Editing a minibinder against a bacterial chemotaxis protein

The starting design is a 94-residue minibinder that lays two helices against the helices of its target, a bacterial chemotaxis protein.

Target sequence: MSKDSKTLLVGIFDQLRVLRATVAELESVAEIEVDALRGRQTVDVDDSIHLSFMKLQDQIGEMEETLATIAEATGEIPKL

Starting design: GNPEEEEPSEELVEGMEKFLESVKNIKDLLKELMERLSSKRSDIVKILRSLVSLAKQAIEIFFRVNPDDEGLDEIVERIERLIEEIEELIEEIS

In silico complex, binder last:
């Protein structure tokens, strides 16, 4: 069982990458679902959903930046 | 009953389940990291708070995408419980 900080940091970065890919997949599926549910096109709904998913990606980026600060302080992961 | 083929709403729920699993895994790893790097407690709490915010926003998006899907109720309850677990962890650490 891995117990060192480097393995944990790498694992968390990996899971953040998985989360980012999952959010991107969710956005693609969500846009298809919204198109299927509309009886008439509503540009406002599509734009709002896209912006909301962009905010999720921004939150993931903030988590990555903070994790990178931790990694730099330990000297184990230089960045990214 | 066995589903014959995934439909768009089933793909959405399946993606939400992957989302939930990722958030849970990140929370568990952050908890272990805090035990090893307790001097970085403040930064770890920042990440946990961002994770809570992300999960709450995701719930709002999921309902806006398909408000009539009863399957969302179950997965949303699971995500809300995970949010509570993360908030309890933040209080314990802080």
């Amino acid at each position: 069982m891995s117990k060192d900080s480097k393995t944990l940091l790498v694992g968390i970065f990996d899971q953040l990458r998985v989360l980012r890919a999952t959010v991107a997949e969710l956005e693609s599926v969500a846009e298809i679902e919204v198109d299927a549910l509309r009886g008439r096109q509503t540009v406002d709904v599509d734009d709002s959903i896209h912006l909301s998913f962009m905010k999720l990606q921004d939150q993931i980026g903030e988590m990555e930046e903070t994790l990178a600060t931790i990694a730099e302080a330990t000297g184990e992961i230089p960045k990214l | 009953g066995n589903p014959e083929e995934e439909e768009p709403s089933e793909e959405l729920v399946e993606g939400m389940e992957k989302f939930l699993e990722s958030v849970k895994n990140i929370k568990d790893l952050l908890k272990e990291l805090m035990e090893r790097l307790s001097s970085k407690r403040s930064d770890i709490v920042k990440i946990l708070r961002s994770l809570v915010s992300l999960a709450k926003q995701a719930i709002e998006i999921f309902f806006r995408v398909n408000p009539d899907d009863e399957g969302l109720d179950e997965i949303v309850e699971r995500i809300e419980r995970l949010i509570e677990e993360i908030e309890e962890l933040i209080e314990e650490i802080s």

The binder's first helix runs along the target from Leu8 to Val29, while its second covers a stretch from Ser48 to Ile70. All structures and binding outcomes here are computational estimates, and none has been measured. Edits always name binder residues. Each design is built on and compared with the reference, the best design so far, initially the starting one.

1. Does Arg36Thr/Asp43Trp affect how the binder binds? Result: It seems to, as predicted binding weakens sharply. In the reference, Arg36 hydrogen-bonds to the backbone of target Lys3, and Asp43 rests against target Thr66 and Ile70. Threonine may be too short and tryptophan too bulky, but the variant has no reliable pose in which to check. Both edits are dropped.

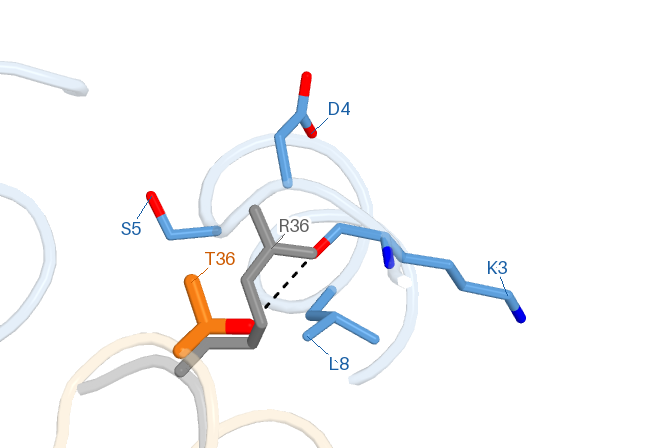
Arg36Thr near target Lys3, Asp4 and Leu8, with the old side chain gray, the new one orange and target residues blue. Only one of the repeated predictions is pictured each time, with dashes for its possible hydrogen bonds; the text follows the consensus of the predictions, so the two can differ.

2. Consider Pro8Asn/Phe19Ile. Does it raise, lower or preserve binding? Result: It lowers predicted binding greatly. Pro8 only grazes the target, whereas Phe19 lies across target Leu19, Val23 and Leu26. The smaller isoleucine might underfill that hydrophobic patch, though the variant cannot be placed with confidence. The reference stands.

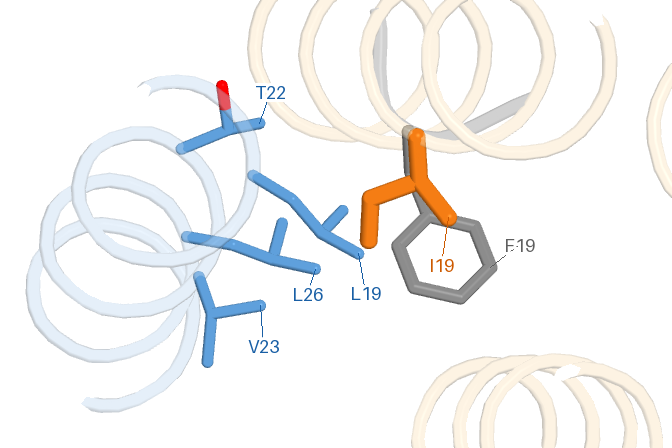
Phe19Ile beside target Leu19, Val23 and Leu26.

3. Is Ile26Glu/Ile47Thr likely to hurt the interaction? Result: Yes, it is predicted to hurt it badly. Ile26 sits against target Gln15, Leu16 and Leu19, and Ile47 against target Met63, Thr66 and Leu67. No dependable pose emerges, plausibly because both edits put polar groups on largely greasy surfaces. Neither is kept.

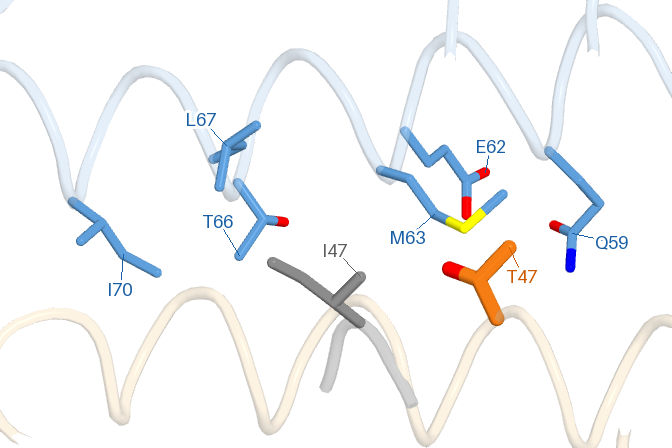
Ile47Thr laid onto the earlier pose, near target Met63, Thr66 and Leu67.

4. Can I order Phe19Ile/Ile61Leu without worrying about losing binding? Result: No, predicted binding drops steeply. Besides replacing the Phe19 ring, this reshapes the side chain that meets target Ser52, Phe53 and Leu56. The pose is uncertain. Phe19Ile also appears in design 2, which casts suspicion on it, but it is never tested alone. Both edits are discarded.

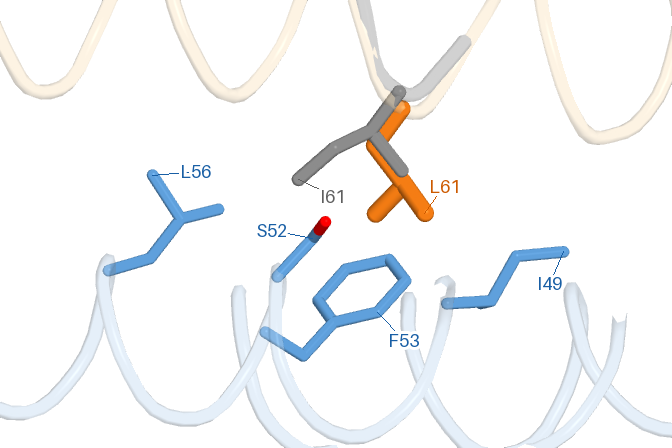
Ile61Leu laid onto the earlier pose, near target Ser52, Phe53 and Leu56.

5. Does Leu12Phe/Leu30Tyr sacrifice binding strength? Result: Yes, much of the predicted strength is lost. Leu12 brushes target Leu26 and Val29, and Leu30 contacts target Ile12. The larger rings may crowd the helices, but without a trustworthy pose that remains a guess. The reference is unchanged.

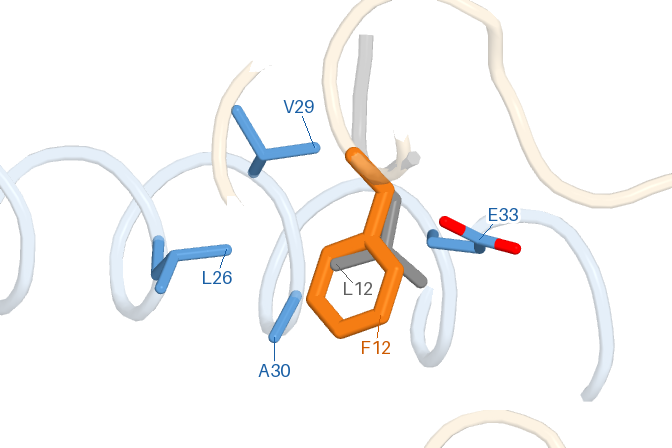
Leu12Phe near target Leu26 and Val29.

6. Does Ser50Asp/Gln57Leu affect binding? Result: It seems to, as predicted binding improves. Gln57 made only glancing contact, while leucine settles onto target Lys55 and Leu56, probably burying more nonpolar surface. Asp50 keeps serine's contact with target Met63 but brings a like charge near target Glu62, and binder Asn25 loses its hydrogen bond to target Gln15. Leucine offers the simpler explanation, though the edits are not separated. This becomes the reference.

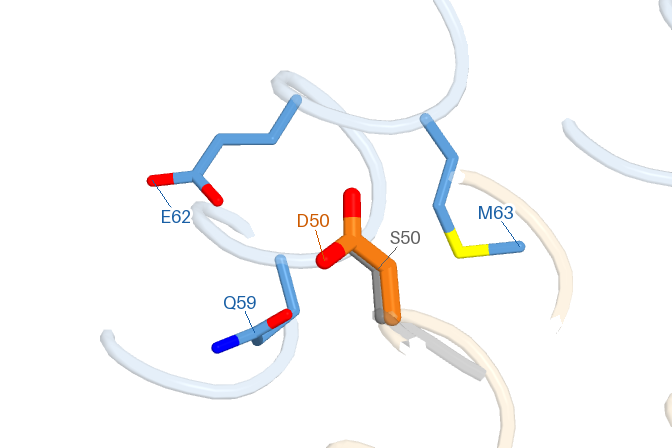
Ser50Asp beside target Gln59, Glu62 and Met63.

7. Consider Ala58Ile/Asn66Tyr. Does it raise, lower or preserve binding? Result: It roughly preserves predicted binding. Ile58 reaches target Leu26 and Phe53, which alanine did not. In the loop after the second helix, Tyr66 repeats asparagine's hydrogen bond to target Glu33 and its contact with target Leu37. Binder Phe62 gains packing while Val65 loses some. The added contacts bring no clear benefit, so the edits are not kept.

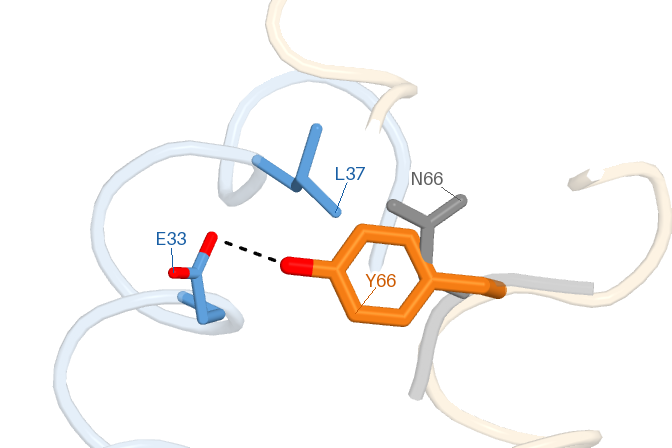
Asn66Tyr beside target Glu33 and Leu37.

8. Is Asp50Ile likely to hurt the interaction? Result: Yes, it is predicted to. Isoleucine removes the like-charge pairing and lies against target Gln59, Glu62 and Met63, which looks helpful, while binder Val65 and Asn66 lose contacts farther away. The local contacts do not explain the decline, though this partly polar site may suit a greasy, branched side chain poorly. Asp50 stays.

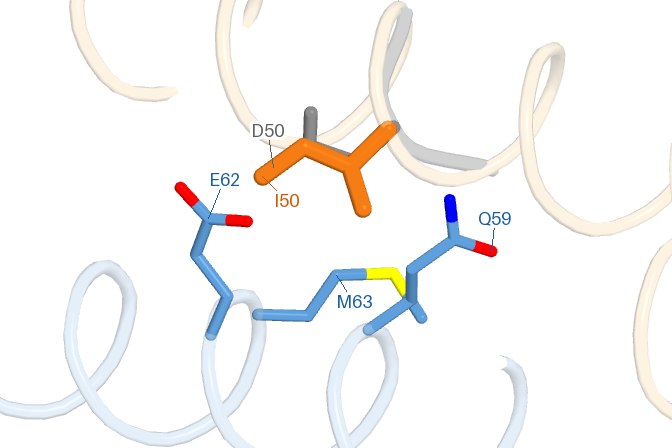
Asp50Ile against target Gln59, Glu62 and Met63.

9. Can I order Asp50His/Val65Leu without worrying about losing binding? Result: No, predicted binding drops. His50 gains a hydrogen bond to target Gln59. Leu65 keeps target Ala30 but trades target Glu33 and Val34 for Ile49, and binder Ser9 loses a backbone hydrogen bond to target Glu33. The longer leucine may unsettle this end of the interface, but losing Asp50 could be enough, as in design 8. Neither edit is adopted.

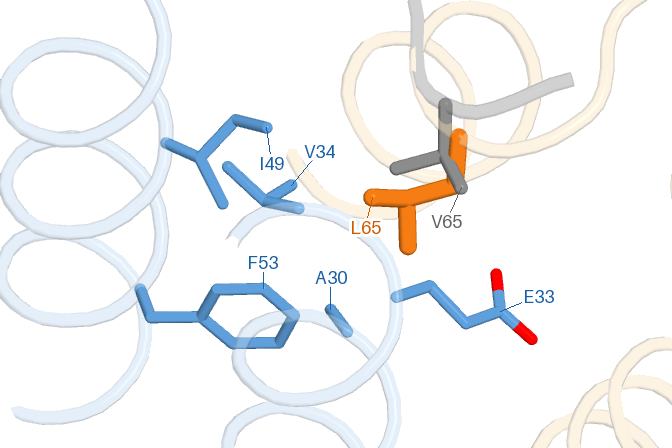
Val65Leu among target Ala30, Glu33, Val34 and Ile49.

10. Does Ser22Thr/Leu57Asp sacrifice binding strength? Result: Yes, the predicted loss is large. Ser22 touched target Leu19, and Leu57 covered target Lys55 and Leu56, but neither replacement holds a steady contact. Trading leucine's nonpolar surface for a short, charged group seems the likelier cause. The reference stays.

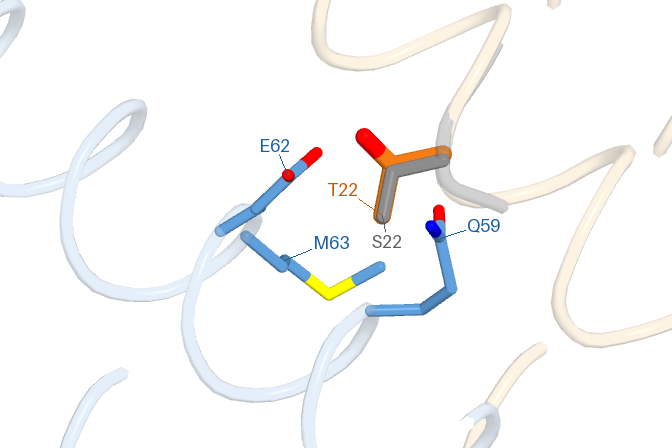
Ser22Thr with the old binder laid onto the new pose, shown with target Gln59, Glu62 and Met63.

11. Does Arg36Glu affect binding? Result: It seems to, as predicted binding improves. At the end of the first helix, glutamate gives up arginine's hydrogen bond to the backbone of target Lys3, stays against target Asp4 despite their like charges, and adds contact with target Leu8. That packing may help, but the contacts do not fully account for the gain. The edit joins the reference.

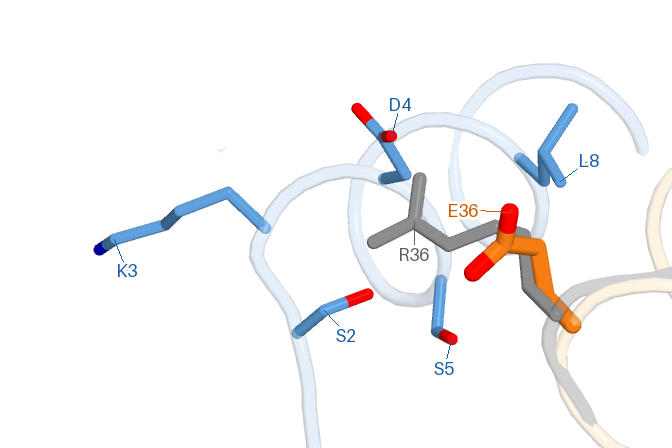
Arg36Glu near target Lys3, Asp4 and Leu8.

12. Consider Ser22Gly/Ser53Pro. Does it raise, lower or preserve binding? Result: It lowers predicted binding greatly. Before and after, position 22 just skims target Gln15 and Leu19, and position 53 skims target Gln59. Binder Asp43 loses target Thr66, but contacts explain little here. Glycine loosens helices and proline interrupts their backbone hydrogen bonds, so the binder's own structure probably suffers. Both are dropped.

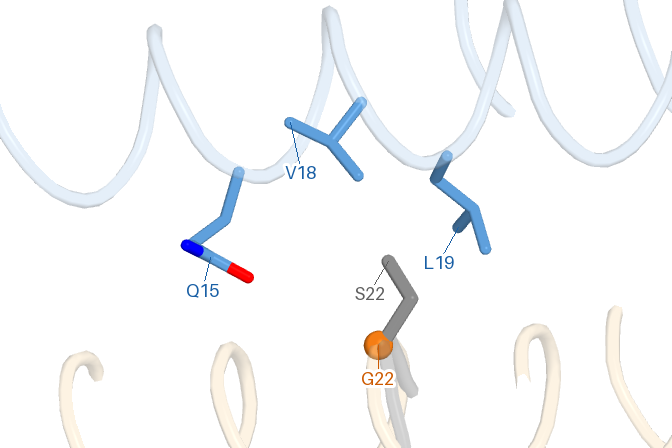
Ser22Gly near target Gln15, Val18 and Leu19.

13. Is Leu12Arg/Ser22Thr likely to hurt the interaction? Result: No, it is predicted to help. Leu12 rested on target Val29, whereas arginine forms a salt bridge with target Glu33. Threonine, with its extra methyl group, fits against target Gln15, Val18 and Leu19, which serine only skimmed. Binder Lys18 exchanges its salt bridge with target Glu25 for contact with target Thr22. Either edit could drive the gain, and threonine's presence here further points to Leu57Asp as the trouble in design 10. This becomes the reference.

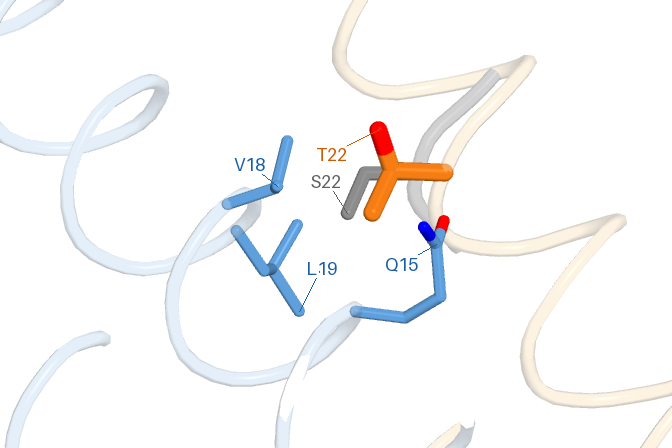
Ser22Thr against target Gln15, Val18 and Leu19.

14. Can I order Ile61Lys without worrying about losing binding? Result: No, predicted binding falls sharply. Isoleucine covers target Ser52, Phe53 and Leu56, and lysine retains only Ser52. Nearby, binder Arg64 loses its hydrogen bond to that serine and Val65 leaves target Ala30. New contacts from binder Phe62 and Phe63 do not compensate. The site appears to need a hydrophobic side chain, and Ile61 stays.

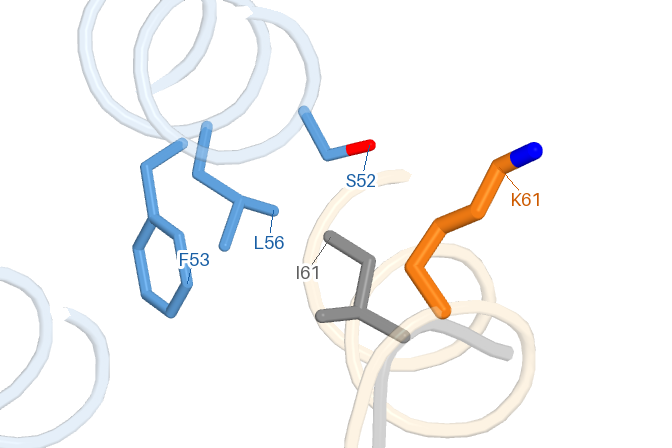
Ile61Lys beside target Ser52, Phe53 and Leu56.

15. Does Leu30Ser/Leu57Phe sacrifice binding strength? Result: Yes, predicted strength declines. Serine scarcely reaches target Ile12, which Leu30 covered. Phe57 keeps target Lys55 and Leu56 and adds Ser52, but binder Asp43, Ile47 and Leu54 each lose some packing. A gap at position 30 or a second helix shifted by the ring could be responsible. Neither edit is kept.

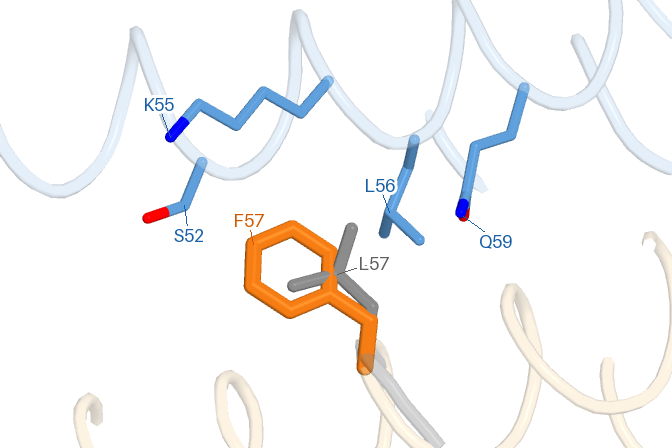
Leu57Phe near target Ser52, Lys55 and Leu56.

16. Does Leu33His/Arg64Tyr affect binding? Result: It seems to, as predicted binding weakens severely. Leu33 nestles among target Ser5, Leu8, Leu9 and Ile12, and Arg64 hydrogen-bonds to target Ser48 and Ser52. Histidine is probably too polar for the first site, and tyrosine may not reproduce the bonds at the second, but no convincing pose is found. The reference stands.

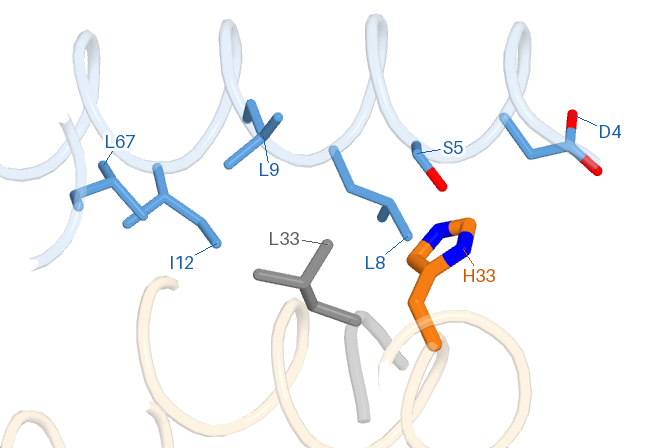
Leu33His laid onto the earlier pose, near target Ser5, Leu8, Leu9 and Ile12.

The best overall is design 13, carrying Leu12Arg/Ser22Thr/Arg36Glu/Ser50Asp/Gln57Leu. It is predicted to bind far better than the start, with a confidently modelled interface.

Final design: GNPEEEEPSEERVEGMEKFLETVKNIKDLLKELMEELSSKRSDIVKILRDLVSLAKLAIEIFFRVNPDDEGLDEIVERIERLIEEIEELIEEIS

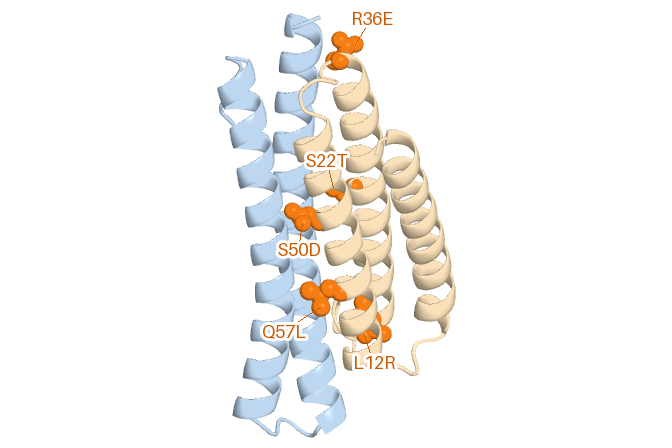
The final complex, with the target pale blue, the binder pale orange and the side chains that differ from the start as orange spheres.

What does this target want from a binder? The predictions favor hydrophobic side chains along both helices. On the first, binder Phe19, Ile26, Leu30 and Leu33 cover the target's strip from Leu8 to Leu26. On the second, binder Ile47 meets target Met63 and Leu67, while Leu54, Leu57 and Ile61 surround target Leu56. The evidence is most direct for Ile61, since the others were changed only in pairs or not at all.

Around this core, the predictions favor a binder with arginine at 12 facing target Glu33, threonine at 22 against target Leu19, and arginine at 64 bonding to target Ser48 and Ser52. They also favor glutamate at 36 and aspartate at 50 despite acidic neighbors on the target, and in the final model Asp50 hydrogen-bonds to target Gln59. They argue against charged or polar replacements in the hydrophobic strips, glycine and proline within the helices, and assuming that a larger side chain helps simply because it touches more.